A nanobody against tubulin-specific chaperone A

An arginine on a helix of tubulin-specific chaperone A is held in two ways by the starting nanobody: a tryptophan lies against it, and an aspartate pairs with its charge. Around it, the target mixes other positively charged side chains with small nonpolar ones. Nothing here is measured experimentally; both structures and binding effects are computational predictions.

Target sequence: MDLKRQVKVKTGVVKRLRKELAMYEQEKIQNDKRVEDMKASGADTYDVRQAERVADESAMMIPDCKVRFEAAIVDLQNLTDAEKENEEINGTEEFKLALEALEG

Starting nanobody: EVQLLESGGGEVQPGGSLRLSCAASGFTFELWFLSWYRQAPGKQREWVSEIDADSITMYAESVKGRFTISRDNAKNTLYLQMSSLRAEDTAVYYCAKVDLGPGPEIYYHWGQGTLVTVKP

Predicted structure:
Amino acid sequence: MDLKRQVKVKTGVVKRLRKELAMYEQEKIQNDKRVEDMKASGADTYDVRQAERVADESAMMIPDCKVRFEAAIVDLQNLTDAEKENEEINGTEEFKLALEALEG
Amino acid sequence: EVQLLESGGGEVQPGGSLRLSCAASGFTFELWFLSWYRQAPGKQREWVSEIDADSITMYAESVKGRFTISRDNAKNTLYLQMSSLRAEDTAVYYCAKVDLGPGPEIYYHWGQGTLVTVKP
């Protein structure tokens, strides 16, 4: 696979995983709030337990997503460091976008 | 299950226009960067264009200024507007969802493709 394409794909993965992690964190906040509200309003015990199961499942996605995100960051950073003096790529739009994705 | 379904291909005269669509399902569409590829007979599949979740676009040099990629997250649909078509644009066009596997491996989910023919 050519180098510009590797840069594009790895950049896209970093950007996706960052957004995916934010999504899971937001879902955790929403699900925890839903459980708290259900308990406060005296909701049926079965319904509370189902909401708790959903909250636990969404929360479990966060550690795995963080590991994948950190690995994607390292992978892209290694590529850009290795090629930072390669004039065939270091001035390209693809390389510039990769550096921006690493900054957050 | 991930599904990508291209449509909009056909025959067109040089200088003409076509709009390709890719209906997507089975994943959180708005989070993913999505790409168009094409494959001319007897050639390797080549990248054409890409749009990320922030609607930032990139194009192969051969199509810049002639093709426009866009997305509609409410409809889970990716588009490619092709203008000023040339004979060398004749190919099967594929929508792609691209991910990383373990290590340096890249995984592609492809649609079935849609044929674009530009008559000489």

Numbering is sequential along each chain. Each round tests a mutation against the working design, the best variant so far.

Q: Round 1 makes A53L in the binder's CDR2 loop. What happens?

A: The mutation is computed to be favorable and joins the working design. Alanine touches only target K19, while leucine reaches K15 too. Lysine has a long nonpolar stem, and covering it plausibly outweighs the loss of the salt bridge from binder D54 to target K19.

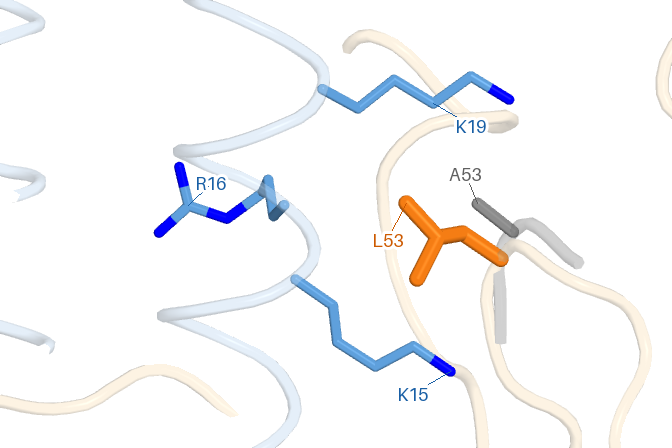
A53L beside target K15, R16 and K19, with the old side chain in gray, the new one in orange and target residues in blue. These views use one predicted model apiece and draw its polar contacts as dashes; the text follows the consensus of the predictions, so the two can differ.

Q: How does W32Y, in CDR1, fare in round 2?

A: It ranks worse, so tryptophan stays. Either ring rests on target R16, but tyrosine probably offers the flat arginine group less surface. Elsewhere, binder W47 gains contact with target R5, while contacts with target E93 and Q6 disappear.

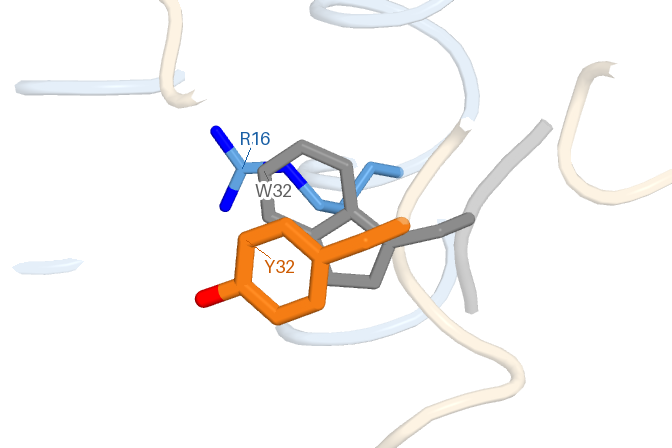
W32Y next to target R16.

Q: Round 3 shortens the neighboring side chain with L31A. What follows?

A: This is predicted to be severely damaging and is set aside. Leucine lies across target R16, K19, E20 and M23, and with alanine no reliable bound arrangement emerges. A methyl group is presumably too short to cover that stretch.

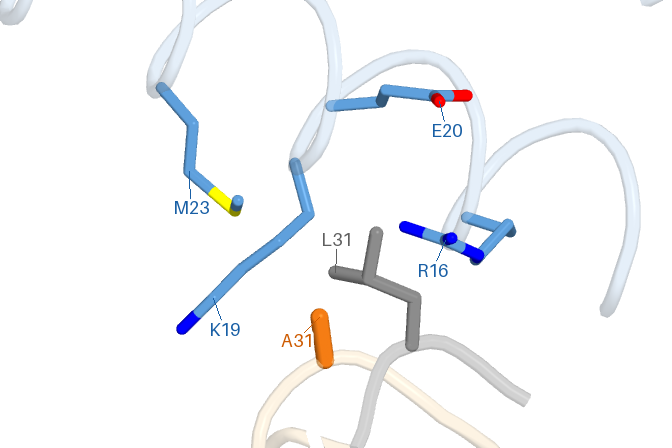
L31A with target R16, K19, E20 and M23.

Q: What does M58L, in CDR2, do in round 4?

A: The predicted effect is negative, and methionine remains. Methionine meets target K8, E93 and E94, whereas leucine keeps K8 and trades the glutamates for L97. Binder L31 also loses target R16, and binder I106 loses target Q6, so the cost may lie partly elsewhere.

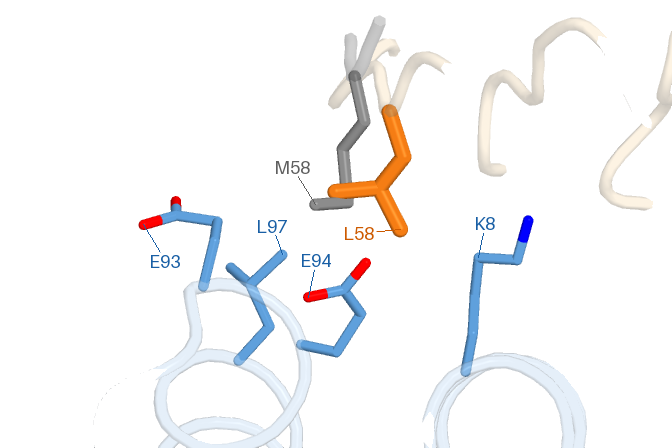
M58L among target K8, E93, E94 and L97.

Q: And M58F, in round 5?

A: Phenylalanine is predicted to be tolerated, but brings no gain and is not kept. It touches target K8 and L97, while binder V98 and I106 let go of target V9 and Q6, respectively. Its direct partners match leucine's, so they do not explain the different outcome.

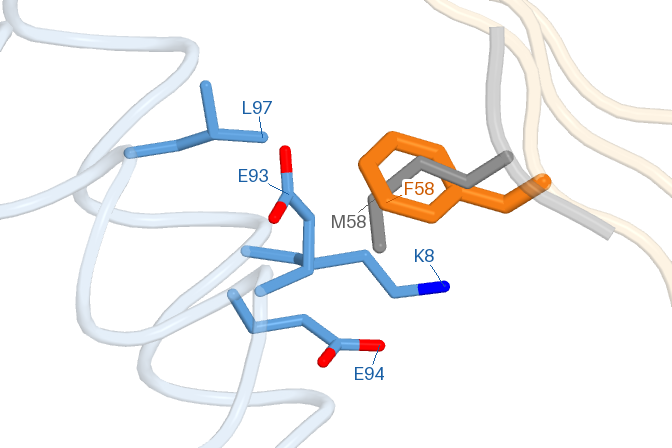
M58F among target K8, E93, E94 and L97.

Q: Round 6 returns to CDR1 with L31S. How does it compare?

A: It ranks far worse, and leucine is retained. The nanobody can no longer be placed on the target with confidence. Small, polar serine likely shares alanine's inability to replace leucine's packing between target R16 and M23.

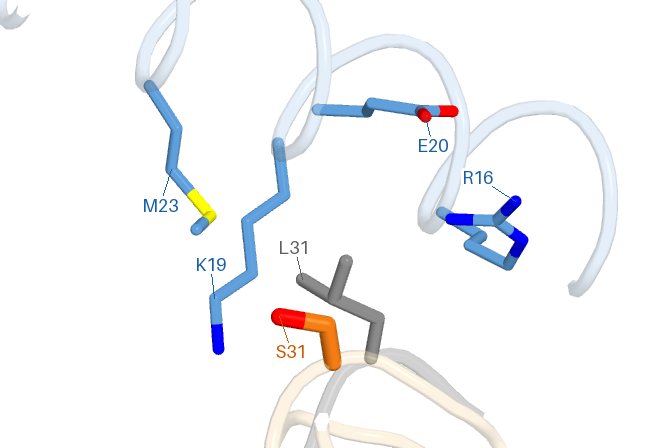
L31S with target R16, K19, E20 and M23.

Q: What comes of L53W, in CDR2, in round 7?

A: Tryptophan is computed to be strongly unfavorable and is dropped. Leucine fits against target K15 and K19, but the variant has no dependable binding mode. The large, rigid ring may not fit so close to the helix.

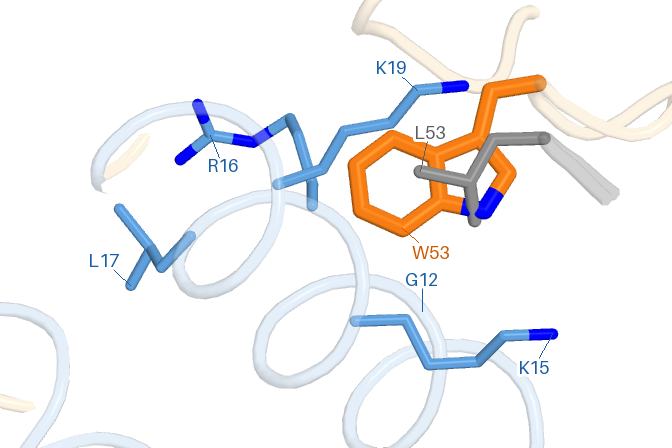
L53W near target G12, K15, R16, L17 and K19.

Q: Round 8 tries L53F. What is the result?

A: The predicted effect is again strongly negative, so L53 stays. No convincing complex replaces the one in which leucine covers the target lysines. With leucine ahead of alanine and both aromatics, this position appears to suit a medium-sized aliphatic group.

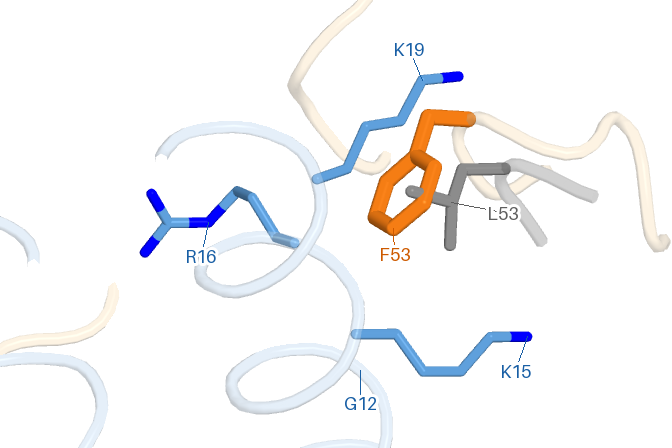
L53F near target G12, K15, R16 and K19.

Q: How does F33H, in CDR1, do in round 9?

A: It ranks about level and is not adopted. Phenylalanine sits on target V9 and G12, and histidine shifts to K8 and V9. Binder D52 gains a salt bridge to target K8, binder E50 touches the same lysine and binder W47 reaches target R5, while binder M58 loses target E93. Added contacts do not necessarily make a better design.

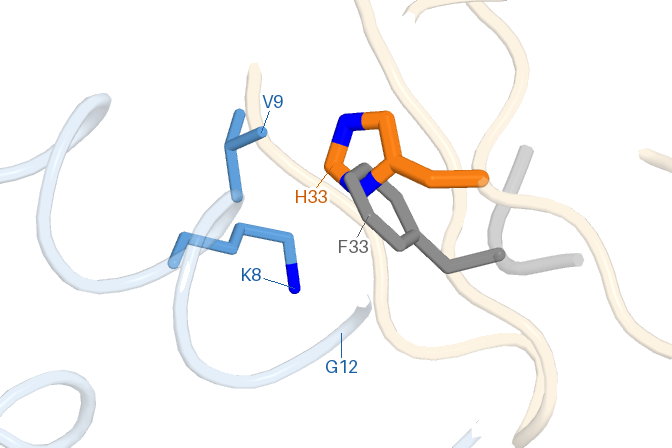
F33H facing target K8, V9 and G12.

Q: Round 10 moves to CDR3 with Y108W. What happens?

A: The mutation is predicted to be highly damaging, and tyrosine is kept. Tyrosine hydrogen-bonds to target R5, whereas the tryptophan variant yields no trustworthy placement. The missing hydroxyl, the extra bulk or both could be responsible.

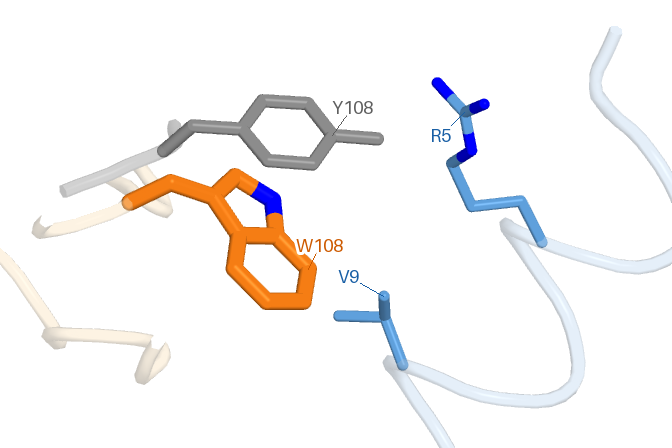
Y108W beside target R5 and V9.

Q: What about P104G, also in CDR3, in round 11?

A: Glycine is predicted to be advantageous and enters the working design. Neither residue makes lasting contact with the target, so contacts do not explain the gain. One possibility is that replacing rigid proline lets the loop settle with less strain.

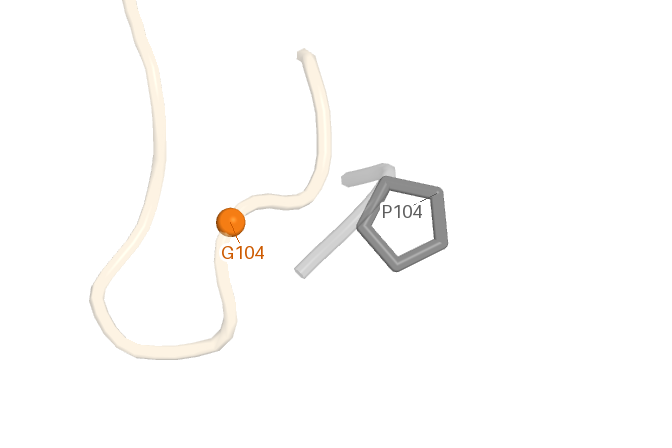
P104G with the old binder overlaid on the new pose and no target residue near enough to draw.

Q: Round 12 puts a charge in CDR2 with M58R. How does it fare?

A: It is computed to be unfavorable and is left behind. In the current model, methionine lies against target E93, E94 and L97. Arginine keeps the glutamates and forms a salt bridge to E94, but loses L97. An exposed ion pair may not repay the cost of shedding water and giving up nonpolar contact.

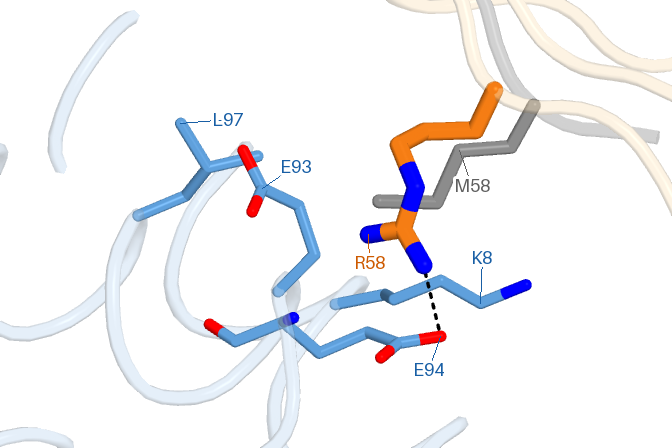
M58R with target K8, E93, E94 and L97.

Q: What does F33T, in CDR1, bring in round 13?

A: The predicted effect is positive, and threonine is carried forward. It only grazes target G12, where phenylalanine covers V9 and G12. Meanwhile, target K8 gains a salt bridge from binder D52 and a hydrogen bond from the backbone of binder I56, and binder W47 meets target R5. Binder M58, L100 and I106 lose target E93, V9 and R5, respectively.

The smaller side chain may let CDR2 settle around target K8. Histidine produces the same salt bridge without a benefit, so the backbone hydrogen bond is a likelier contributor, though the working design also differs between those rounds.

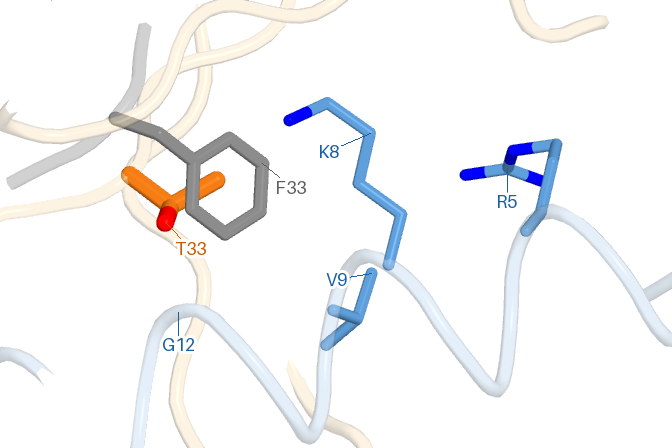
F33T facing target R5, K8, V9 and G12.

Q: Round 14 makes T57N in CDR2. What is the effect?

A: The change is computed to be neutral, and T57 remains. Both side chains merely brush target K8, consistent with a peripheral position. Binder I106 loses target Q6 and binder Y108 loses target M1 at no evident cost.

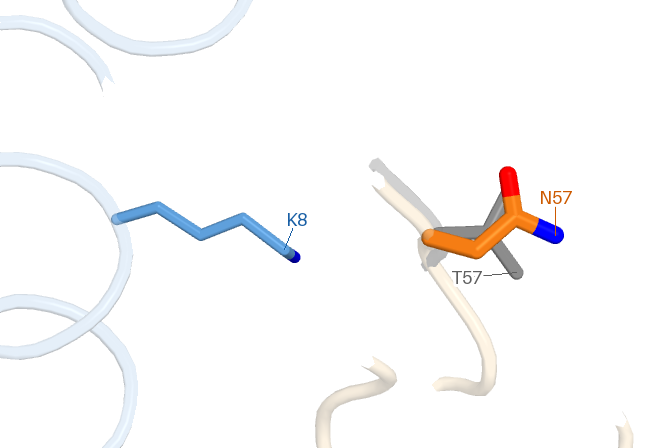
T57N next to target K8.

Q: How does I106W, in CDR3, compare in round 15?

A: It is predicted to be tolerated, leaving the working design unchanged. Isoleucine contacts target M1, Q6 and V9, while tryptophan reaches along the helix to V9, K10 and V13. Binder L100 loses target K10, and binder Y108 loses target M1 and its hydrogen bond to R5. Gains and losses may cancel.

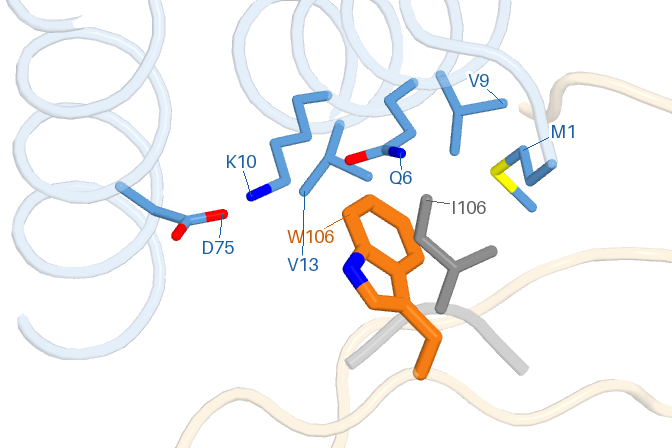
I106W with target M1, Q6, V9, K10, V13 and D75.

Q: Round 16 tests D52T in CDR2. What follows?

A: The variant ranks far worse and is discarded. Aspartate forms salt bridges with target K8 and K15, while threonine holds no persistent contact. Target K8 also loses its packing with binder E50 and its hydrogen bond to binder I56, suggesting that the negative charge organizes this whole patch.

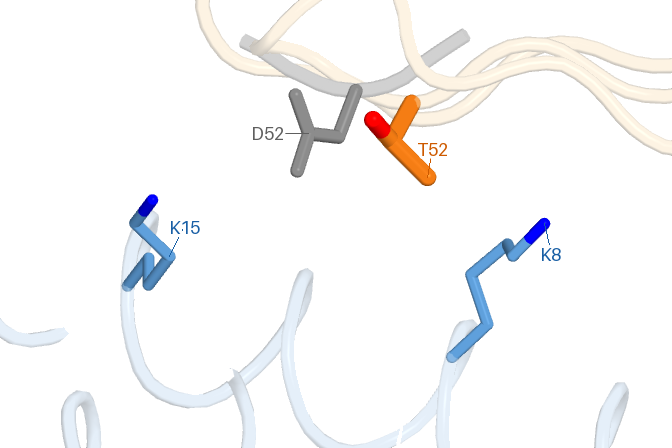
D52T with target K8 and K15.

Q: What does I106F, in CDR3, do in round 17?

A: The predicted effect is negligible, so isoleucine stays. Phenylalanine retains target M1, Q6 and V9 and adds K10, but binder Y108 again loses target M1 and the R5 hydrogen bond. Since that bond can go without a net penalty, its loss alone probably does not explain Y108W.

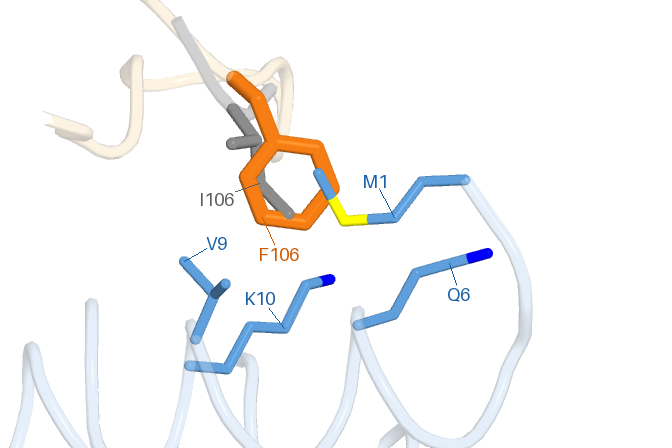
I106F with target M1, Q6, V9 and K10.

Q: Round 18 makes M58W in CDR2. How does it rank?

A: It ranks about the same and is not taken up. Methionine now rests on target K4, R5 and K8, and tryptophan on K8 and L97. Binder E50 exchanges packing for a salt bridge with target K8, while binder framework residues Y37 and W47 lose target R5. The trade looks roughly even.

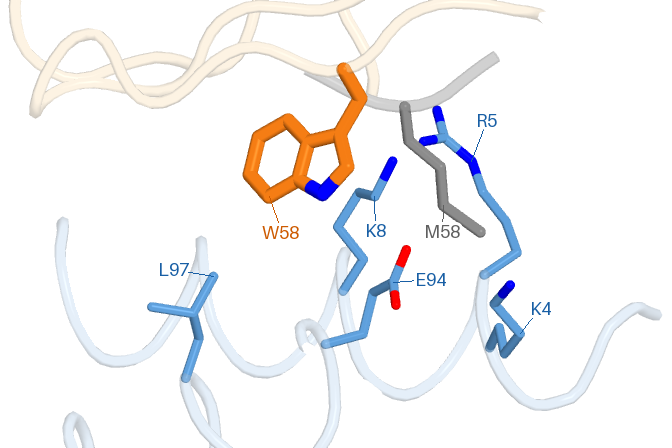
M58W among target K4, R5, K8, E94 and L97.

The best design overall carries F33T/A53L/P104G. It ranks far better than the start, and its interface is predicted with moderate confidence.

Final nanobody: EVQLLESGGGEVQPGGSLRLSCAASGFTFELWTLSWYRQAPGKQREWVSEIDLDSITMYAESVKGRFTISRDNAKNTLYLQMSSLRAEDTAVYYCAKVDLGPGGEIYYHWGQGTLVTVKP

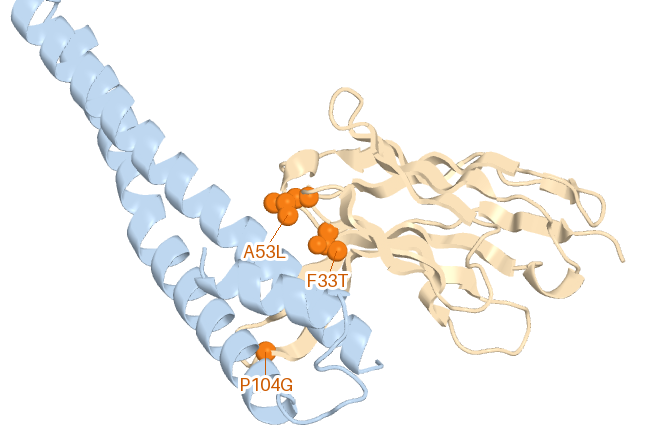
The final complex, with the target in pale blue, the binder in pale orange and the changes F33T/A53L/P104G as orange spheres.

The predictions favor a binder that pairs with this target's positive charges while covering the nonpolar surface around them. Binder D52 bridges target K8 and K15, binder D54 also meets K15, and binder D99 pairs with target R16. Leucines at binder positions 31 and 53 cover the stretch from target K15 to K19, and tryptophan is preferred to tyrosine at 32. Binder V98, L100 and I106 supply nonpolar contact around target V9 and V13, while binder Y37 and Y108 hydrogen-bond to target R5.

Elsewhere in the binder, the predictions favor threonine at 33 and glycine at 104, although neither makes much direct contact. Positions 58 and 106 accept aromatic rings without benefit, and 57 accepts asparagine. The changes to avoid most are small residues at 31, aromatics at 53, tryptophan at 108 and replacing the charged aspartate at 52 with threonine, followed by tyrosine at 32 and leucine or arginine at 58.